A binder to this site on 2-phosphoglycerate kinase from the Parcubacteria group must cover a largely nonpolar helical surface while accommodating the charged side chains, mostly arginines, around it.

The target sequence is: MTIVGVILTIENSYRALNRLIIYRRWRMPQTQILVALCGCQFTGKTTIGDRLREILGIPFVAVDRLRPLLFGPSRMYVGNRELDDFQLSRAYPAMAGVVERLLTLGESLIVEGTFSRQDYQQEVLVDLPGRYGIKTRTILLEIPDEKTLSVVRERAESRRNGNDPSAATTIDDYLRVKERFEPLVVPHLRVDTTEPLETCLSRILDYLKQA

The starting design, a 70-residue minibinder, is: MVKIKFLGKTIEVDISKYSDYEDVLKELFSKAWEIIEENNLEVDYDEIKEQLIEKMLFIILIMQALKRRR

In silico complex, binder last:
Amino acid sequence: MTIVGVILTIENSYRALNRLIIYRRWRMPQTQILVALCGCQFTGKTTIGDRLREILGIPFVAVDRLRPLLFGPSRMYVGNRELDDFQLSRAYPAMAGVVERLLTLGESLIVEGTFSRQDYQQEVLVDLPGRYGIKTRTILLEIPDEKTLSVVRERAESRRNGNDPSAATTIDDYLRVKERFEPLVVPHLRVDTTEPLETCLSRILDYLKQA
Amino acid sequence: MVKIKFLGKTIEVDISKYSDYEDVLKELFSKAWEIIEENNLEVDYDEIKEQLIEKMLFIILIMQALKRRR
């Protein structure tokens, strides 16, 4: 029933969507691009991603924004690595599915995730764009080692002020993820997110313009 | 304005209430998860994933196109 209702609604909206897709495709002469924001938590990936989607006018797909859609609005994975791994093992394929559909329709987009595992990097950042001949630009967001303690503590405290109290215990989790972070398998720009936001954005935008 | 069938239930979300497709998706799947939890339904994560991919694609494209026309 819902599938039939969606089909009927989609059929009427599909004609409108078809014209919008066709019309959009004809009006997009620039090179299609996949932009990837990678890095540990607290490096500012989502903040930068939200600014970039506004500047570039393209979709932004973040793995941590997919998780509550897939598994419910819950914080159950905090402090539970087994559950975290379980959820990520399903969230990255979901991201890949969305990315593939958007790329095949001619969209450029921004993806965001920790991408600490090379199997996720390979699937989303190498195999997918390679299959369709899509230009990629990968950015690794990081906090310099000497600033880690102060910056991560400060950012975790800011997140906790409107969030789960477990954020106060996450510096060890940050360090564990950073320690196990597998080298990126793609060329990338390294961005120090302790610098002002506008500086970070300027560096990223310059990088996106390079041939 | 969008009706979907999710686990035998029909869910409606008014896309015009939101300027961001992520908020539409949040409402849609929040309602879906309320149904799952309220009825103690067994979860097929592959099905949820396929629904997410389909709906996210559709909503992103519609809302991006509508935003650019305004």
């Amino acid at each position: 029933m819902t599938i039939v209702g969606v089909i009927l609604t989609i059929e009427n909206s599909y004609r409108a969507l078809n014209r919008l897709i066709i019309y959009r495709r004809w009006r997009m002469p620039q090179t299609q691009i996949l932009v990837a924001l990678c890095g540990c938590q607290f490096t500012g990936k989502t903040t930068i991603g939200d600014r970039l989607r506004e500047i570039l006018g393209i979709p932004f797909v973040a793995v941590d924004r997919l998780r509550p859609l897939l598994f419910g609005p819950s914080r159950m994975y905090v402090g539970n690595r087994e559950l975290d791994d379980f959820q990520l093992s399903r969230a990255y394929p979901a991201m890949a599915g969305v990315v593939e559909r958007l790329l095949t329709l001619g969209e450029s987009l921004i993806v965001e995730g920790t991408f600490s595992r090379q199997d996720y990097q390979q699937e989303v950042l190498v195999d997918l764009p390679g299959r369709y001949g899509i230009k990629t630009r990968t950015i690794l967001l990081e906090i310099p080692d000497e600033k880690t303690l102060s910056v991560v503590r400060e950012r975790a405290e800011s997140r906790r002020n409107g969030n789960d109290p477990s954020a106060a215990t996450t510096i060890d989790d940050y360090l564990r993820v950073k320690e196990r972070f597998e080298p990126l398998v793609v060329p990338h720009l390294r961005v120090d997110t302790t610098e002002p936001l506008e500086t970070c954005l300027s560096r990223i935008l310059d990088y996106l313009k390079q041939a | 304005m969008v009706k979907i069938k999710f686990l035998g239930k029909t869910i409606e979300v008014d896309i015009s209430k939101y300027s961001d497709y992520e908020d539409v998706l949040k409402e849609l799947f929040s309602k879906a998860w309320e149904i799952i939890e309220e009825n103690n339904l067994e979860v097929d994560y592959d099905e949820i994933k396929e629904q997410l991919i389909e709906k996210m694609l559709f909503i992103i494209l519609i809302m991006q196109a509508l935003k650019r026309r305004r």

All structures and effects here are computed, and none has been checked by experiment. Each mutant carries replacements in the binder and is compared with its parent, the best design so far.

What follows from L52F and R68F in helix 2? L52 rests on target L66, L69 and L70, while R68 hydrogen-bonds to the target's G57 backbone near the like-charged R24. The mutant ranks worse. In a shifted pose, F68 meets target Y23 and W26, but F52 loses L66, so its ring may fit poorly among the leucines.

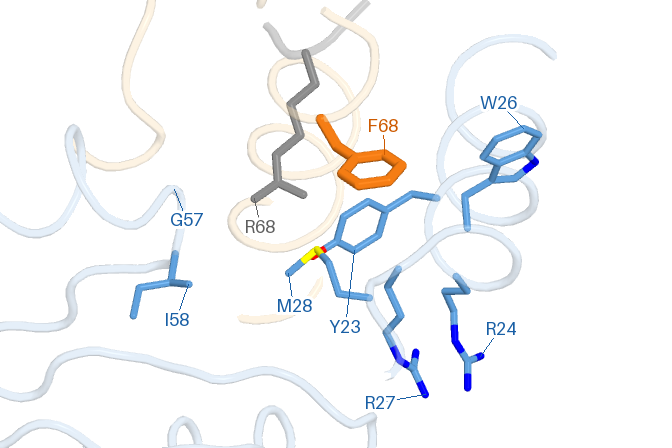
R68F near target Y23, R24, W26 and G57, with the old side chain gray, the new one orange and target residues blue. Each close-up shows one of several predicted models, with close polar atoms joined by dashes; the description keeps to bonds found in a majority of the models.

How do E22N in helix 1 and L57I in helix 2 fare? E22 forms salt bridges with target R53 and R65 but lies near D50, and L57 touches target R101, L102 and L105. Computed binding goes up, and this mutant becomes the parent. The binder shifts, with N22 against target R65 and I57 trading L105 for V98. Relief of repulsion from D50 may help, though neither replacement can be credited alone.

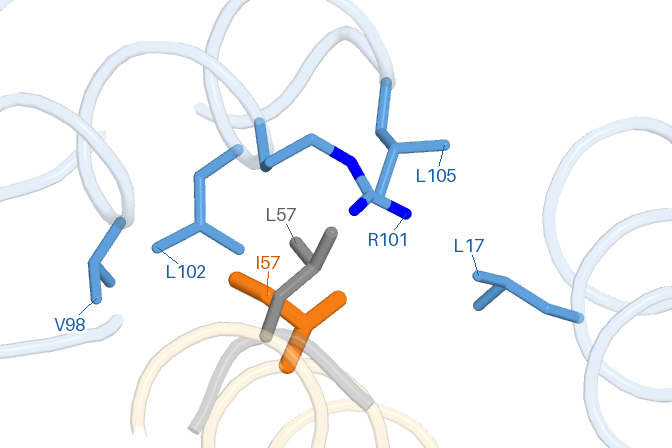
L57I among target V98, R101, L102 and L105.

What about K55R and M56Y in helix 2, where K55 touches target I10 and M56 meets target V61, L66 and V98? The predicted effect is negative. Those contacts persist and Y56 adds target L69, so contacts alone do not explain it. Burying a hydroxyl among nonpolar groups may be costly.

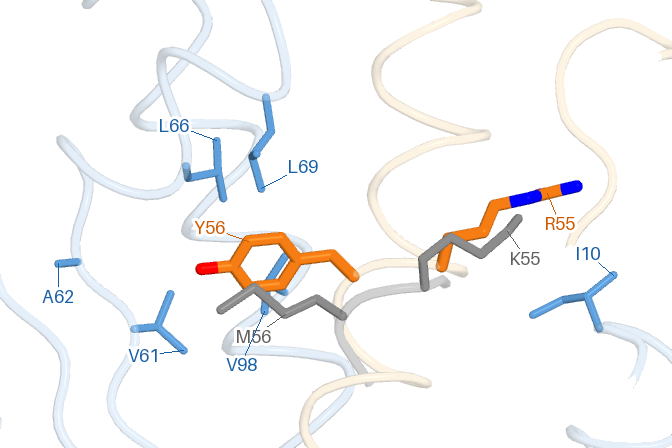
M56Y and K55R with target I10, V61, L66, L69 and V98.

How does helix 2 take I53L and I60H? I53 lies against target G97 and V98, and I60 against target P59. The predicted loss is large, and the binder cannot be placed reliably. Either an altered shape at 53 or a polar ring at 60 could spoil a close nonpolar fit.

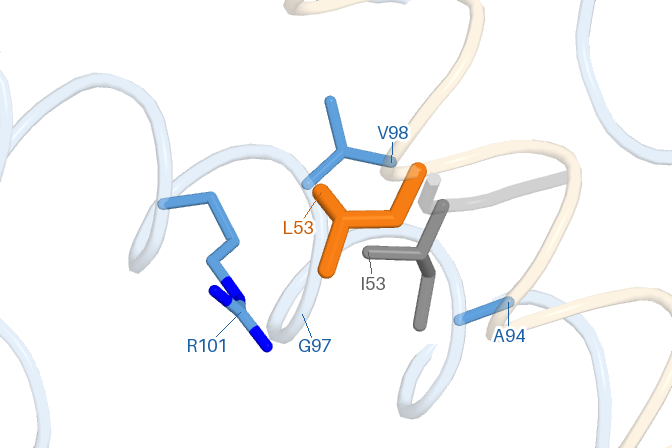
I53L beside target A94, G97, V98 and R101.

What happens with I48A and I53V, which shorten helix 2 side chains that touch target L70 and the G97–V98 pair, respectively? Computed binding goes down sharply. A48 has no lasting contact and V53 only grazes target V98, suggesting that the smaller groups leave the interface underfilled.

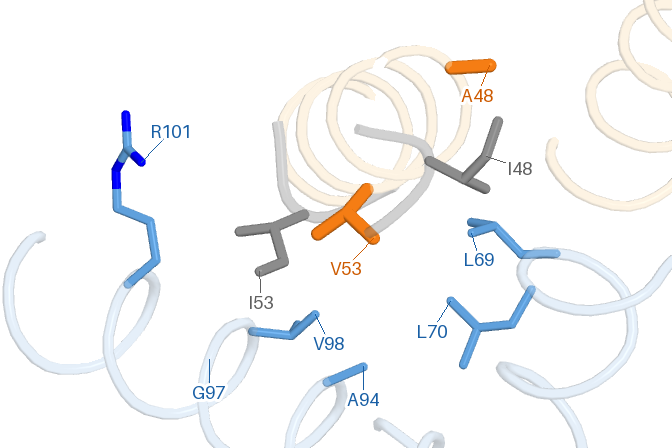
I53V and I48A opposite target L70, G97 and V98.

Where do Y21E in helix 1 and L52Y in helix 2 lead? Y21 hydrogen-bonds to the target's F60 backbone, and L52 covers target L66, L69 and L70. Predicted affinity is lower. The pose moves, and E21 keeps the backbone bond and adds a salt bridge to target R53, but Y52 retains only L70. The lost packing plausibly outweighs the new charge pair.

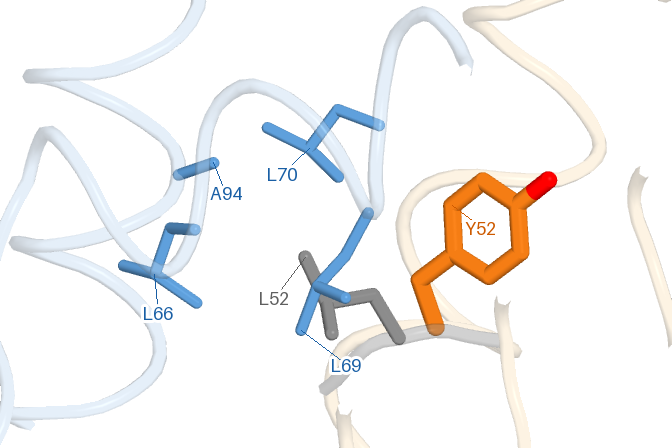
L52Y with target L66, L69 and L70.

What do L25P in helix 1 and I57L in helix 2 do? L25 contacts target L69, while I57 contacts target V98, R101 and L102. This mutant ranks far worse. As the binder shifts, P25 scarcely reaches L69 and L57 exchanges V98 for target L105. Proline, which lacks the amide hydrogen that helices use, is the likelier cause.

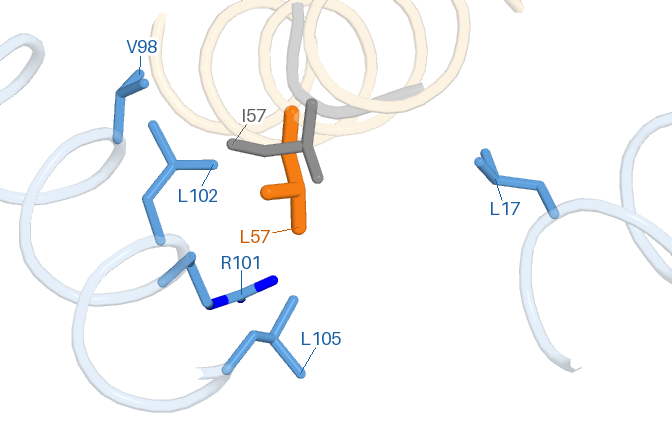
I57L next to target V98, R101, L102 and L105.

How about I48K and R68A in helix 2, with I48 on target L70 and R68 near target R24? The predicted effect is strongly negative. In an altered pose, K48 still touches L70 and A68 brushes target Y23. A charge beside the leucine patch may cost more than is saved by parting two arginines.

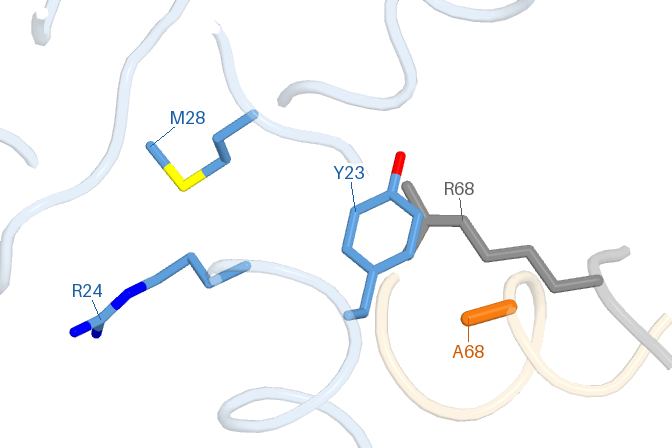
R68A near target Y23, R24 and M28.

What comes of D46E and I62V in helix 2? D46 forms a salt bridge with target R90, and I62 has no regular partner. Computed binding is about the same, and the parent stays. Neither new residue holds a target contact, which suggests that this salt bridge matters little.

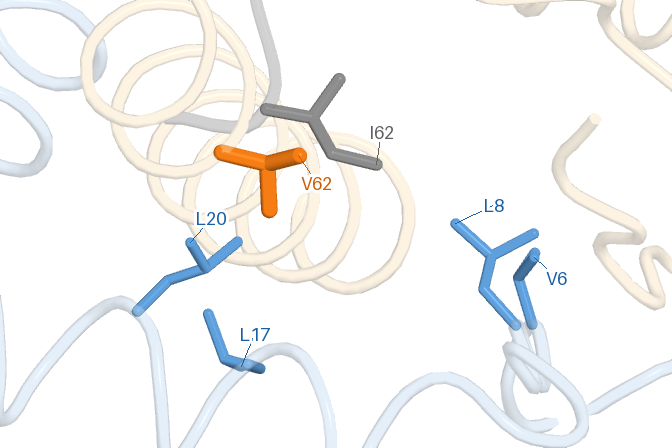
I62V with target V6, L8, L17 and L20.

What about M56F and L61Y in helix 2, where M56 meets target V61, L66 and V98 and L61 touches target L17? A predicted gain makes this mutant the parent. The pose adjusts, with F56 keeping the same partners and Y61 lying against target L105 and E107, hydrogen-bonded to the latter. Phenylalanine may fill the nonpolar pocket without the hydroxyl that Y56 brought, but its share cannot be separated from that of Y61.

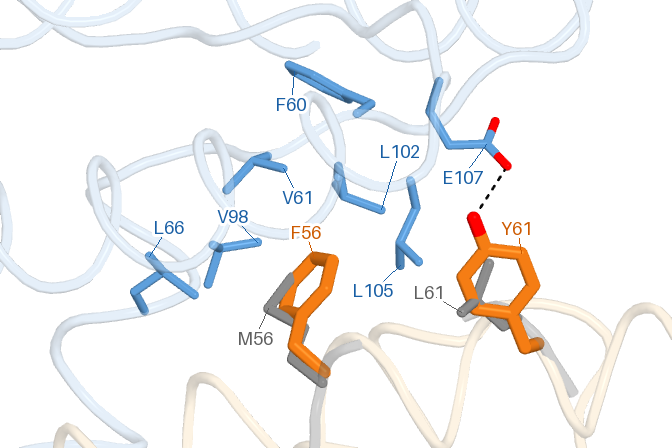
L61Y and M56F with target V61, L66, V98, L105 and E107.

How does helix 1 take Y21F and F29L? Y21 leans on target R53 and bonds to the F60 backbone, while F29 covers target L69. Predicted affinity is much lower, and no dependable pose emerges. Losing the hydroxyl at 21, the ring at 29 or both may loosen this helix's hold.

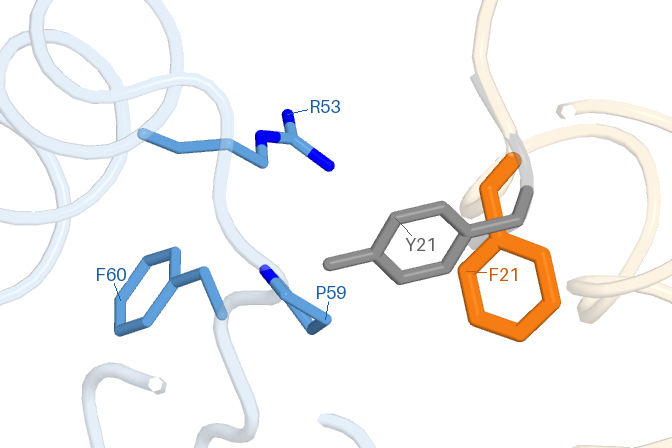
Y21F laid onto the parent's pose, near target R53, P59 and F60.

What follows from K26E in helix 1 and K49R in helix 2? K26 grazes target L69, and K49 touches target A94. The mutant ranks level with the parent and is not kept. E26 packs against L69 and, like binder D23, pairs with target R65, while R49 stays on A94. The new salt bridges may only repay the cost of displacing water.

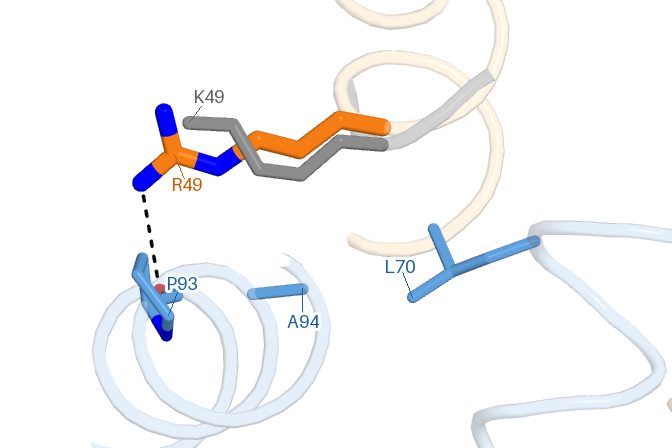
K49R beside target L70, P93 and A94.

How do I48M and I57L fare in helix 2, where I48 meets target L70 and I57 meets target R101 and L102? The predicted effect is neutral, leaving the parent in place. M48 lightly touches target L69 and L70, and L57 keeps both partners. These positions seem to tolerate nonpolar groups of similar size.

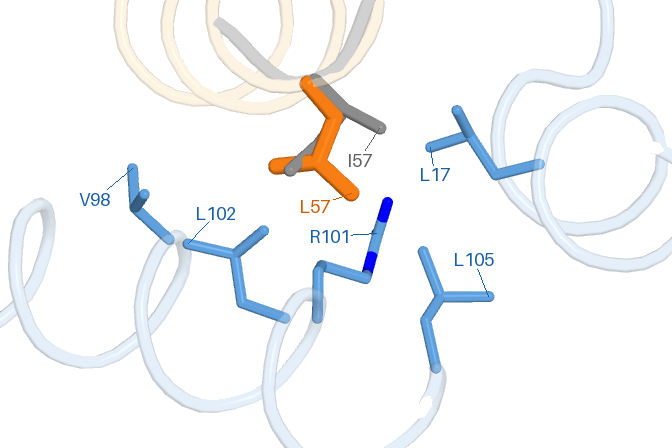
I57L near target R101 and L102, with the parent laid onto the mutant's pose.

What happens with Y21K and F29I in helix 1? The tyrosine engages target R53 and the F60 backbone, and the phenylalanine target L69. Computed binding goes down steeply, leaving the binder's position uncertain. Lysine may repel R53, and isoleucine may not cover L69 as a ring does.

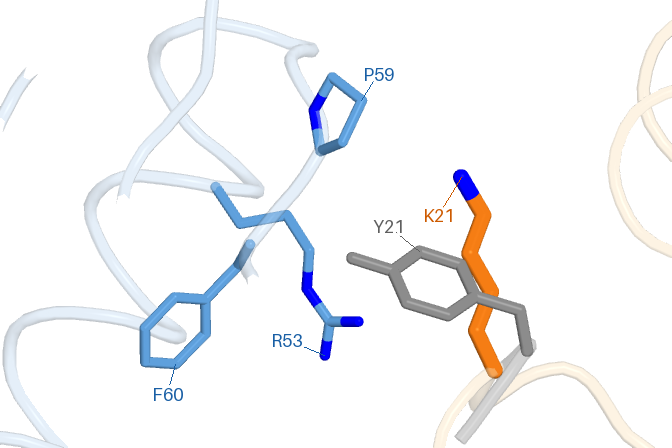
Y21K overlaid on the parent's pose, with target R53, P59 and F60.

Where do K49E and R68S in helix 2 lead? K49 rests on target A94, while R68 has no steady contact in this parent. Predicted affinity is essentially unchanged, so neither is carried forward. The pose shifts, E49 keeps A94 and joins binder D46 in salt bridges to target R90, and S68 skims target R27. Added charge pairs again appear to bring little.

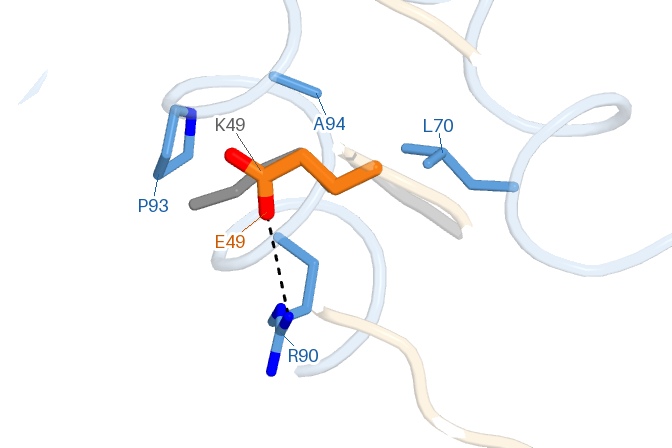
K49E near target R90 and A94, with the parent laid onto the mutant's pose.

What do F29M and W33T do in helix 1? F29 touches target L69, while W33 hydrogen-bonds to that residue's backbone and spans target L70, F71 and G72. There is a large predicted loss, with no trustworthy pose. Threonine is probably too small to do the indole's work, though losing the ring at 29 may also count.

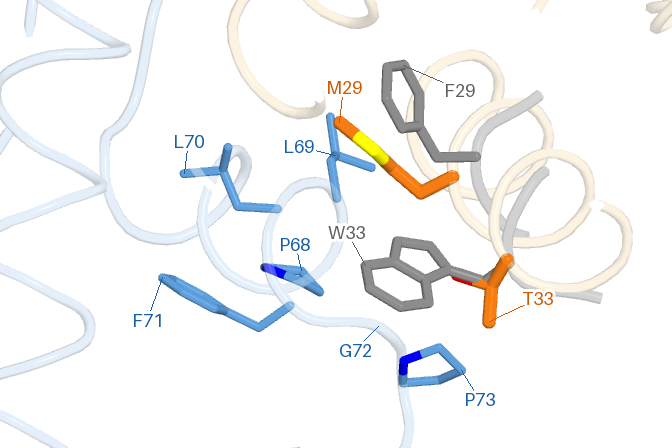
W33T and F29M on the parent's pose, beside target L69, L70, F71 and G72.

What comes of E37Q in helix 1 and Y45R in helix 2? E37 just reaches target S74, whereas Y45 contacts target F71, F86 and R90 and hydrogen-bonds to R75. The mutant ranks far worse and has no well-defined placement. An arginine at 45 would give up aromatic packing and could repel the target's arginines.

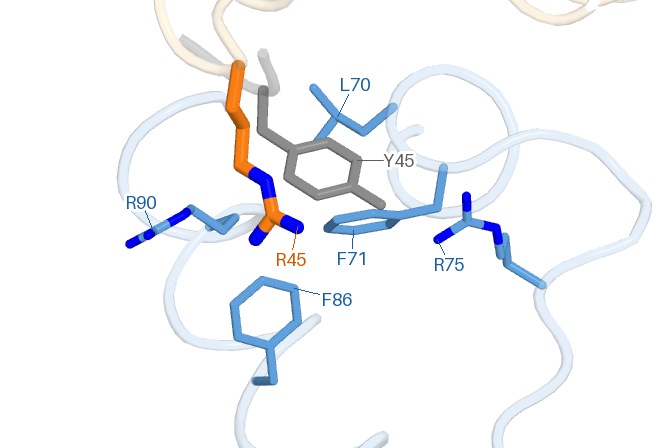
Y45R on the parent's pose, among target F71, R75, F86 and R90.

How about L25F in helix 1 and I53M in helix 2, where L25 brushes target L69 and I53 sits on target G97 and V98? The predicted effect is strongly negative, and the pose is too uncertain to assign contacts. A bulkier ring or a longer chain may crowd the facing helices.

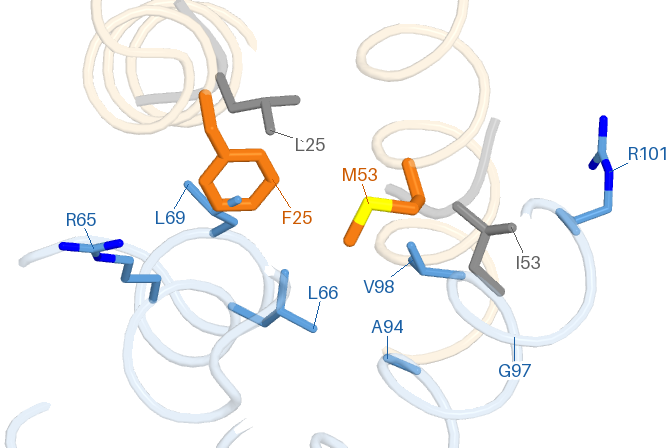
I53M and L25F on the parent's pose, with target L69, G97 and V98.

The best design overall carries E22N, M56F, L57I and L61Y, ranks better than the start and has a confidently predicted interface.

Its sequence is: MVKIKFLGKTIEVDISKYSDYNDVLKELFSKAWEIIEENNLEVDYDEIKEQLIEKFIFIIYIMQALKRRR

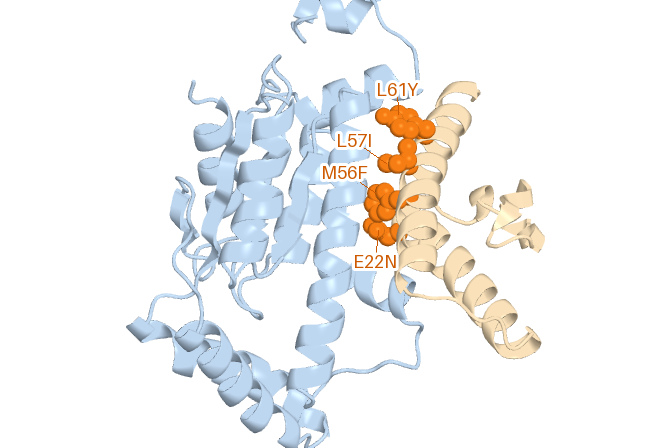
The final complex, with the target pale blue, the binder pale orange and side chains that differ from the start as orange spheres.

The predictions favor a closely fitted nonpolar core: binder F29, I48 and L52 on the patch formed by target L66, L69 and L70, I53 on target G97 and V98, F56 among target V61, L66 and V98, and I60 on target P59. Binder position 57 appears to accept isoleucine or leucine, and 48 isoleucine or methionine. Around this core they favor aromatic side chains that also hydrogen-bond, with binder Y21 and W33 reaching the target backbone and Y45 and Y61 reaching target R75 and E107. A neutral residue at binder position 22 may suit the nearby target D50.

Because the replacements come in pairs, these single-position preferences remain inferences. The predictions argue against shrinking the core, putting charges or hydroxyls into it, placing rings at 52, reshaping 53, introducing proline into helix 1 or stripping away the aromatic contacts. Extra salt bridges at the edge bring no clear predicted gain.